# Designing a minibinder against phosphoglycerate mutase

The target was a phosphoglycerate mutase from Bacteroidota, possibly a single domain of it. The binding site spanned a helical face, a neighbouring strand and nearby loops.

Target sequence: MRGSLILFFLVIGSSLWAQESTTYYLIRHAEKDRVNPGNSNPHLTKKGKQRAQYWNKVFEGVVFDCIYSTPYFRTIETVKPTALQQQLPIFYYDMKRLYNDEFKDKNRGKTVLVVGHSNTTPYLANAILKKEVYPEINDRVNGLLYIIHVRGEIASGQVLSID

Starting binder, 79 residues: QDDDDEEELMELLDEEEIKLLKEFMKKYGFKNLKELIEYLKKISKKSNSYREFRKKINSLYGSDITPIILFIYKLFKQQ

Co-folded model of the target and the binder:
Amino acid sequence: MRGSLILFFLVIGSSLWAQESTTYYLIRHAEKDRVNPGNSNPHLTKKGKQRAQYWNKVFEGVVFDCIYSTPYFRTIETVKPTALQQQLPIFYYDMKRLYNDEFKDKNRGKTVLVVGHSNTTPYLANAILKKEVYPEINDRVNGLLYIIHVRGEIASGQVLSID
Amino acid sequence: QDDDDEEELMELLDEEEIKLLKEFMKKYGFKNLKELIEYLKKISKKSNSYREFRKKINSLYGSDITPIILFIYKLFKQQ
């Protein structure tokens, strides 16, 4: 009886201690080419490509399980160096269905990189936090890093300015 | 349509990556990107996980080209 209770407690304790913690790293795409305002899918500028390389350096101590992007040159190119370095695929996400149950379940217990836009990136951060913390990103700001930790129903986050 | 998808993917690669990919495709007899991707889908279907798939690609082709192959394979019109 005592041995069975101890084993049951250890299994429960291990389950609780090993409860999956999900970590989201959220960034906006790097500097886009603005020469042609009619171009809805511009590439990164030279500066933007340099920032994409710098993101890879910033993340060199982080092992990602998944990388998500919107289907634009600027977002894909921002995470391309990291995807190549870590040999990870890039998955598209649906901007209309940000942070639904499917997305949460798919990423439970993982370390996840998500690249988005000046509006969608803070929106996703706020959705994960379940509160309105972060405003839309200024159009000319490309160096914000949101780090959001989720365990169970509790989420906490911070934002860093990486320049 | 397939030509447009190939062109769009090639716009995501730099000159050195394109050179490596073209040399790889000539070496292994792939006529175009569509043919390469169709072959990769066959390997993926025989793999139980992404890690196993990546390991097979590394084993077949080496570590220099594998990141480029995996980058373009997944971006080809996710269904």
């Amino acid at each position: 009886m005592r041995g069975s209770l101890i084993l049951f407690f250890l299994v429960i304790g291990s389950s609780l201690w090993a409860q999956e913690s999900t970590t989201y790293y959220l960034i906006r795409h790097a500097e886009k080419d603005r020469v042609n305002p009619g171009n809805s899918n511009p590439h990164l500028t030279k500066k933007g490509k340099q920032r994409a390389q710098y993101w890879n350096k910033v993340f060199e101590g982080v092992v990602f399980d998944c990388i998500y992007s919107t289907p634009y040159f600027r977002t894909i190119e921002t995470v391309k160096p990291t995807a190549l370095q870590q040999q990870l695929p890039i998955f598209y996400y649906d901007m209309k269905r940000l942070y639904n149950d499917e997305f949460k379940d798919k990423n439970r217990g993982k370390t996840v990189l998500v690249v988005g836009h000046s509006n969608t990136t803070p929106y996703l951060a706020n959705a994960i936090l379940k509160k309105e913390v972060y405003p839309e990103i200024n159009d000319r700001v490309n160096g914000l890093l949101y780090i959001i930790h989720v365990r169970g129903e509790i989420a906490s986050g911070q934002v860093l300015s990486i320049d | 349509q397939d030509d447009d998808d190939e062109e769009e993917l090639m716009e995501l690669l730099d000159e050195e990556e394109i050179k490596l990919l073209k040399e790889f495709m000539k070496k292994y007899g792939f006529k175009n990107l569509k043919e390469l991707i169709e072959y990769l889908k066959k390997i993926s279907k025989k793999s139980n996980s992404y890690r196993e798939f990546r390991k097979k690609i590394n084993s077949l082709y080496g570590s220099d080209i594998t990141p480029i192959i995996l980058f373009i394979y997944k971006l080809f019109k996710q269904q």

On the target, Phe73, Ile76, Glu77, Lys80 and Leu84 formed the helical face, a loop carrying Gln87 and Pro89 led into the strand from Ile90 to Tyr92, and His43 lay on another loop. All structures and effects on binding were computed, not measured. Each round mutated the incumbent, the best binder so far.

## Round 1: Leu13 to Glu, Tyr50 to Asp

Checked in silico, Leu13 to Glu with Tyr50 to Asp looked like a large downgrade and was dropped. Loop residue Leu13 had only grazed target Lys80, while Tyr50 in helix 4 had rested on target Pro89 and hydrogen-bonded to the Gln87 backbone. The variant could not be placed reliably, perhaps because a small, charged aspartate cannot cover a proline as a ring does.

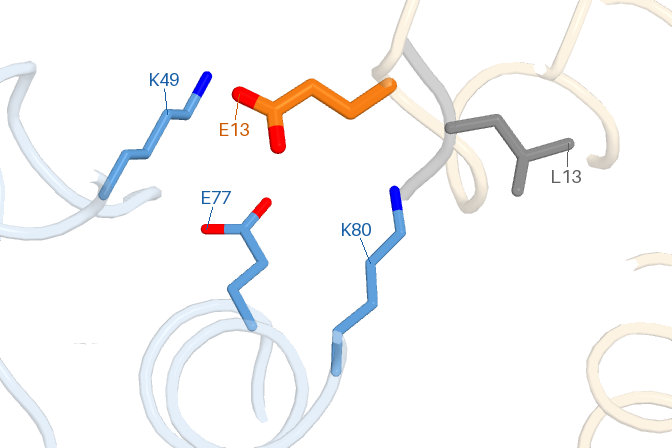
Leu13 to Glu, overlaid on the earlier pose, with the old side chain gray, the new one orange and target Lys49, Glu77 and Lys80 blue. In every panel, a dashed line is a polar contact in that particular model; the discussion ignores those that don't recur across predictions.

## Round 2: Leu12 to Phe, Gln78 to His

The computed binding call for Leu12 to Phe with Gln78 to His was a heavy loss, so the starting design stayed. Leu12 in helix 1 had nestled against target Phe73, Ile76 and Glu77, and loop residue Gln78 had hydrogen-bonded to the target backbone at Ile90 and Tyr92. No trustworthy complex emerged, and either new ring may have fitted poorly.

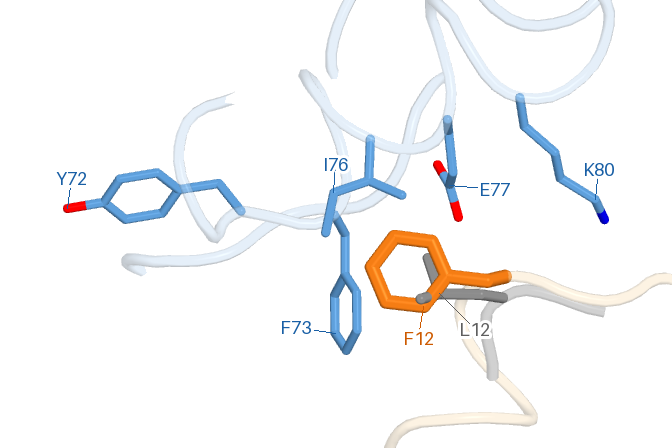
Leu12 to Phe, overlaid on the earlier pose, near target Phe73, Ile76 and Glu77.

## Round 3: Asp14 to Asn, Ser63 to Arg

Per the prediction, Asp14 to Asn with Ser63 to Arg appeared to boost binding, and this became the incumbent. Binder loop position 14 only brushed target Lys80 before and after, and position 63 in helix 5 made no lasting target contact either way. The contacts did not explain the gain.

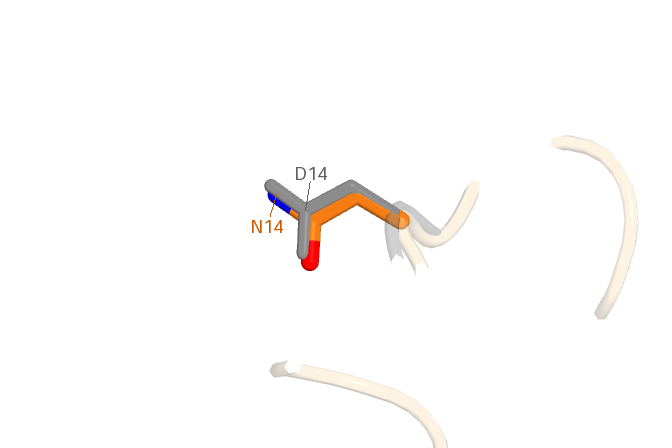
Asp14 to Asn, with no target residue near enough to draw.

## Round 4: Met10 to Leu, Phe71 to Met

As a result of Met10 to Leu and Phe71 to Met, predicted affinity fell sharply, and neither was kept. Met10 in helix 1 had no steady partner on the target, whereas Phe71 in helix 5 had sat among target Ile76, Lys80, Leu84 and Ile90. The variant's placement was uncertain, but a flexible methionine plausibly filled that largely nonpolar patch less well.

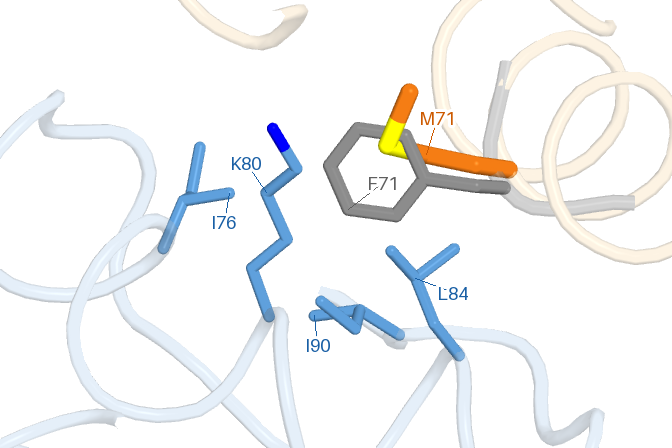
Phe71 to Met, overlaid on the earlier pose, among target Ile76, Lys80, Leu84 and Ile90.

## Round 5: Leu12 to Arg, Asn14 to Tyr

Under Leu12 to Arg and Asn14 to Tyr, the modelled interface became much weaker, and the incumbent stood. No convincing binding mode remained. Binder Asn14 had hardly touched the target, so the likelier cause was the charge introduced where Leu12 had met the hydrophobic target residues Phe73 and Ile76.

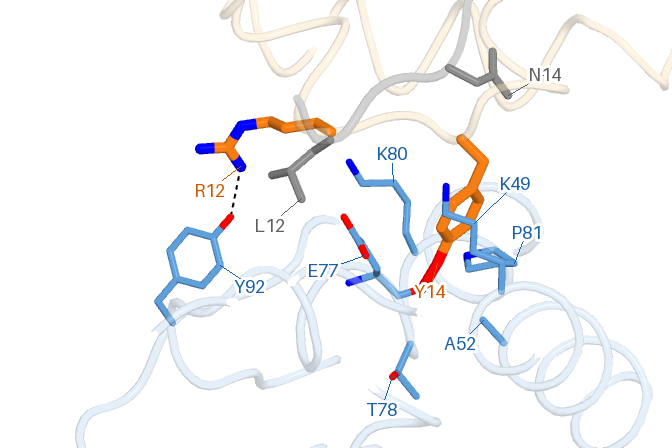
Leu12 to Arg and Asn14 to Tyr, with target residues including Glu77, Lys80 and Tyr92.

## Round 6: Glu8 to Asp, Arg54 to Ala, Leu70 to Asp

With Glu8 to Asp, Arg54 to Ala and Leu70 to Asp, the binder was predicted to hold the target far less firmly and was discarded. Glu8 in helix 1 had leaned on target Phe73, Arg54 in helix 4 had hydrogen-bonded to the target Gln87 backbone, and Leu70 in helix 5 had skimmed that glutamine. With three mutations and no dependable complex, none could be singled out.

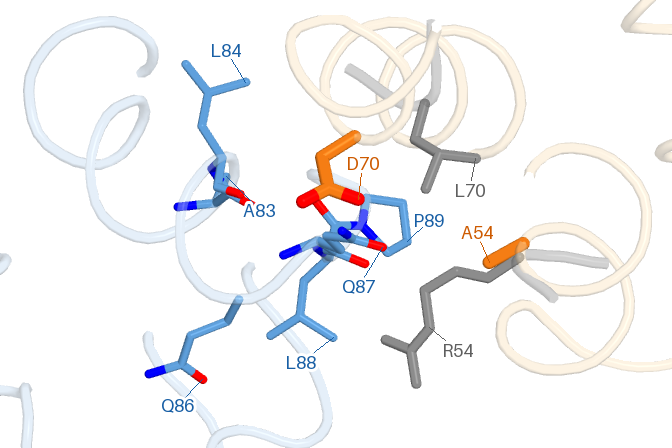
Arg54 to Ala and Leu70 to Asp, overlaid on the earlier pose, near target Leu84, Gln87 and Pro89.

## Round 7: Glu8 to Asp, Ile68 to Arg

In silico, Glu8 to Asp with Ile68 to Arg looked like a severe downgrade and was rejected. The binder had no clear placement. Aspartate may have been too short to cover target Phe73. Ile68 in helix 5 had scarcely reached target Leu84, so arginine there might instead have disturbed the binder's own packing.

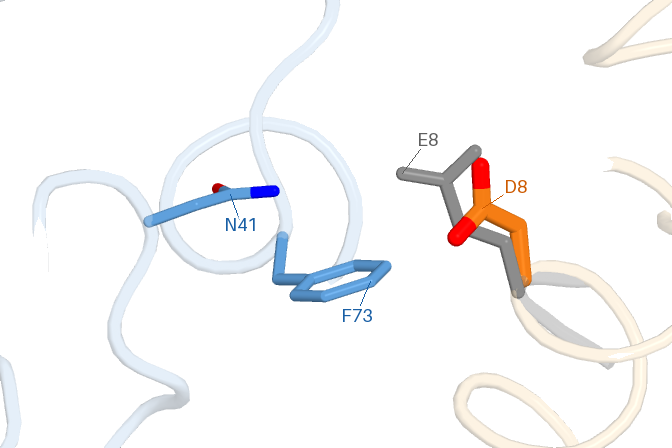
Glu8 to Asp, with target Asn41 and Phe73.

## Round 8: Glu11 to Ser, Tyr50 to Ile, Leu75 to Asn

The computed call for Glu11 to Ser, Tyr50 to Ile and Leu75 to Asn was a large loss, leaving the incumbent in place. Glu11 in helix 1 had hydrogen-bonded to target His43, Tyr50 had covered the target loop from Gln87 to Pro89, and Leu75 in helix 5 had pressed against target Ile90 and Tyr92. No reliable pose was found, possibly because smaller or more polar side chains weakened several patches at once.

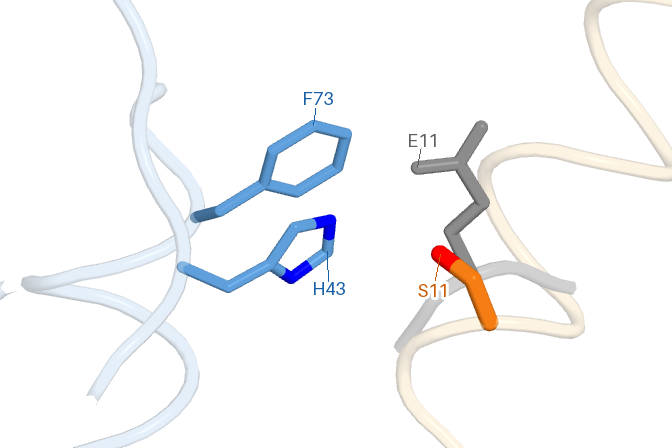
Glu11 to Ser, with target His43 and Phe73.

## Round 9: Glu11 to Gln, Lys74 to Phe

By the calculation, Glu11 to Gln with Lys74 to Phe appeared to boost binding greatly, and both were carried forward. Binder Gln11 preserved the hydrogen bond to target His43 and the contact with Phe73. In helix 5, the incumbent's Lys74 had rested on target Pro89 alone, while Phe74 also reached target Phe91. Aromatic packing was a plausible source of the gain, though neither mutation was tested alone.

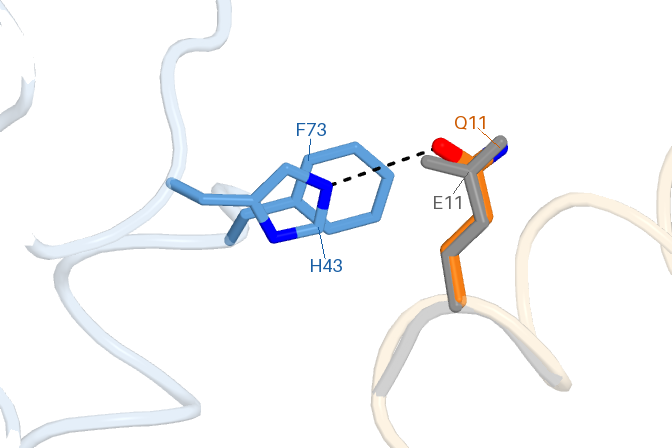
Glu11 to Gln, with target His43 and Phe73.

## Round 10: Glu17 to Asn, Arg54 to Val

Following Glu17 to Asn and Arg54 to Val, expected affinity dropped steeply, and the pair was set aside. Glu17 in helix 2 had formed a salt bridge with target Lys80, which neutral asparagine cannot do. Nor can valine's side chain replace the hydrogen bond from Arg54 to the target Gln87 backbone. Either loss could explain why no credible complex appeared.

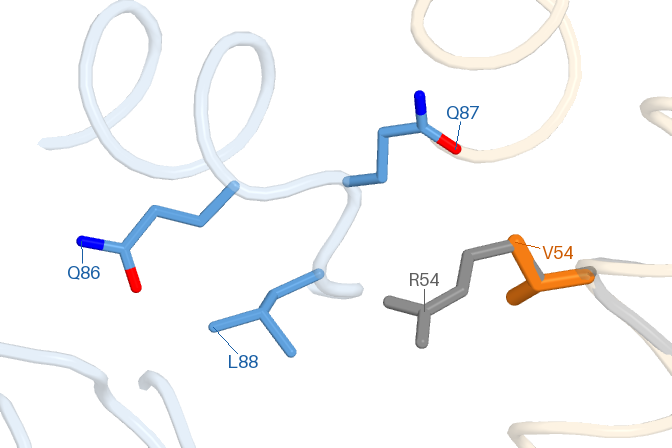
Arg54 to Val, overlaid on the earlier pose, near target Gln86, Gln87 and Leu88.

## Round 11: Arg63 to Ile, Leu75 to Ile

Under Arg63 to Ile and Leu75 to Ile, the predicted interface stayed about as strong, so the incumbent was retained. Binder position 63 grazed target Gln87 either way. Ile75 kept target Tyr92 but traded target Ile90 for Ile76, and binder Asn58 lost its hydrogen bond to Gln87. The nonpolar patch seemed to accept either branched side chain.

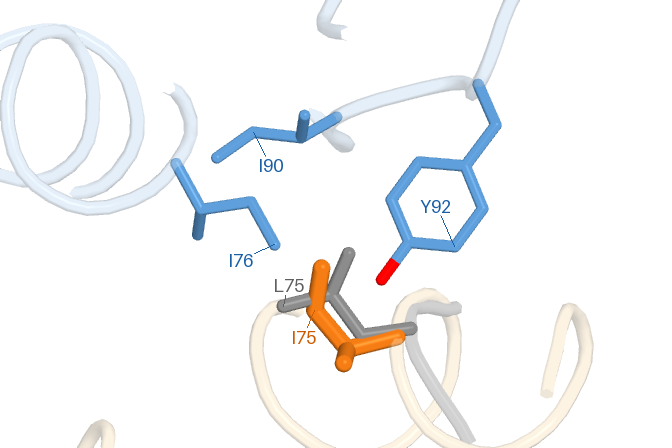
Leu75 to Ile, with target Ile76, Ile90 and Tyr92.

## Round 12: Leu12 to Ala, Phe74 to Met

With Leu12 to Ala and Phe74 to Met, the modelled binder held the target much less firmly and was not kept. Ala12 retained a backbone hydrogen bond to target Lys80 but lost the packing against target Phe73, Ile76 and Glu77. Met74 still met target Pro89 and Phe91, while binder Leu75 slipped off target Ile90. This suggested the shortened residue 12 mattered most, without ruling out the methionine.

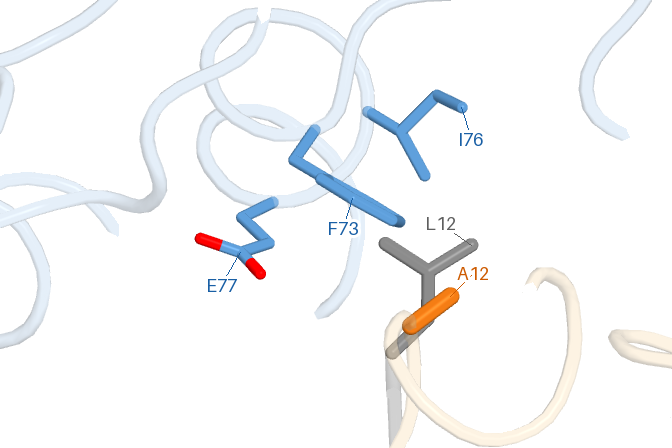
Leu12 to Ala, with target Phe73, Ile76 and Glu77.

## Round 13: Glu8 to Met, Pro67 to Ala

Checked computationally, Glu8 to Met with Pro67 to Ala looked like an upgrade and became the incumbent. Met8 offered target Phe73 a nonpolar partner, and Ala67 in helix 5 stayed on target Leu84 but left Gln87. Binder Arg54 gained a hydrogen bond to the target Gln86 backbone, and binder Arg63 bonded to the target Gln85 backbone and, through its own backbone, to Gln87. Binder Gln11 lost its bond to target His43. Removing the proline may have let the helix settle differently.

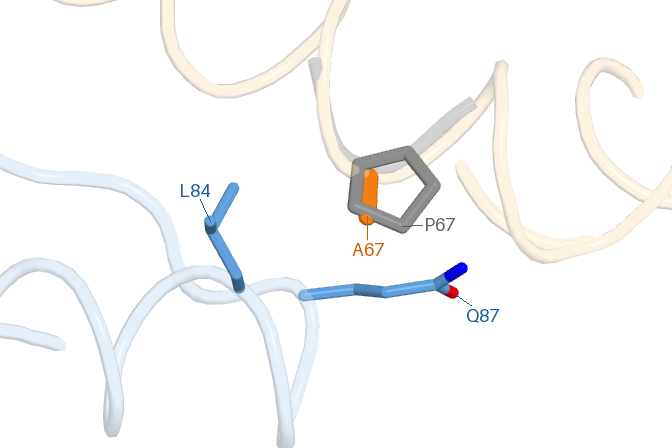
Pro67 to Ala, with target Leu84 and Gln87.

## Round 14: Phe30 to Leu, Asn48 to Lys, Tyr50 to Phe

The predicted call for Phe30 to Leu, Asn48 to Lys and Tyr50 to Phe was a gain, and all three were adopted. Binder loop positions 30 and 48 had no steady target contact before or after. Phe50 kept target Pro89 but no longer engaged Gln87, suggesting that the hydroxyl was dispensable. Binder Gln11 regained target His43, and binder Phe74 reached target Ile90. Binder Arg63 lost packing on target Gln87, and binder Gln78 lost its contacts with target Ile90 and Phe91, so the source of the gain was unclear.

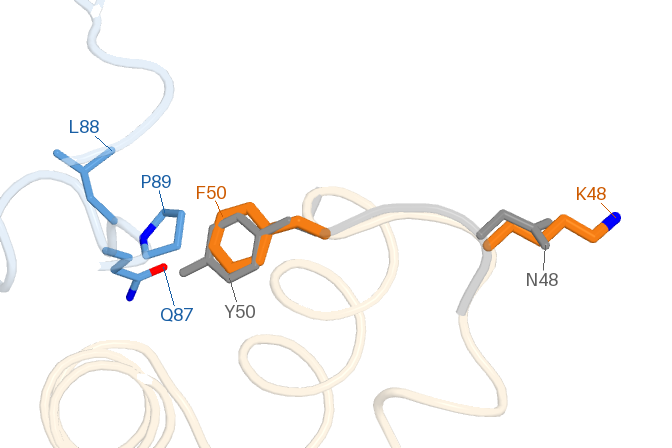
Tyr50 to Phe and Asn48 to Lys, with target Gln87, Leu88 and Pro89.

## Round 15: Glu17 to Asp, Asn58 to Leu, Phe71 to Tyr

Per the prediction, Glu17 to Asp, Asn58 to Leu and Phe71 to Tyr appeared to compromise binding badly, and the incumbent stood. Without a reliable pose, the causes were conjectural. Aspartate may have fallen short of target Lys80, leucine in helix 4 could not supply the hydrogen bond to target Gln87, and tyrosine may have pushed a hydroxyl into a nonpolar patch.

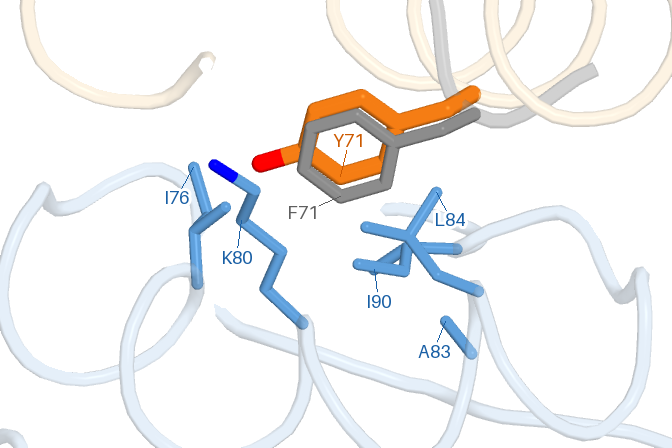
Phe71 to Tyr, with target Ile76, Lys80, Leu84 and Ile90.

## The resulting design

The best design came from round 14 and was predicted to bind far better than the start. It combined the mutations of rounds 3, 9, 13 and 14.

Final sequence: QDDDDEEMLMQLLNEEEIKLLKEFMKKYGLKNLKELIEYLKKISKKSKSFREFRKKINSLYGRDITAIILFIYFLFKQQ

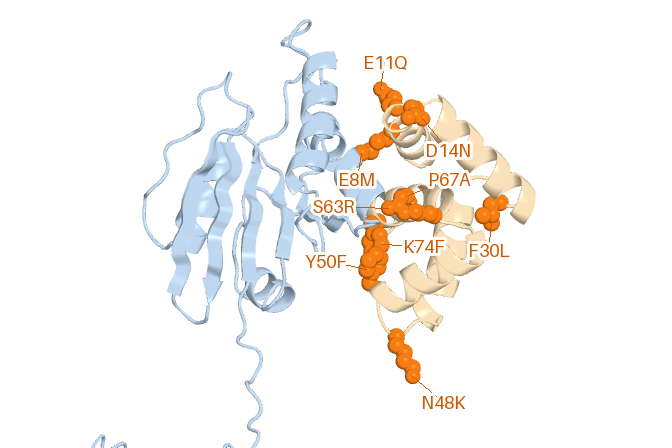
The final complex, with the target pale blue, the binder pale orange and side chains that differ from the start as orange spheres.

## What this target wants from a binder

The predictions favored a hydrophobic centre: binder Leu12 against target Phe73 and Ile76, binder Phe71 among target Ile76, Leu84 and Ile90, and leucine or isoleucine at binder position 75 against target Tyr92. Improved designs also placed binder Phe50 and Phe74 on target Pro89, and binder Met8 on target Phe73. Around these, the predictions favored binder Glu17 for target Lys80, binder Gln11 for target His43, and binder Arg54, Asn58 and Arg63 as hydrogen-bond partners around target Gln87.

Designs fared much worse when they replaced binder Leu12 or Phe71, shortened Glu17 or Arg54, removed the ring at 50, or put polar or charged residues at 68, 70 or 75. Every round combined mutations, so these preferences remained inferences.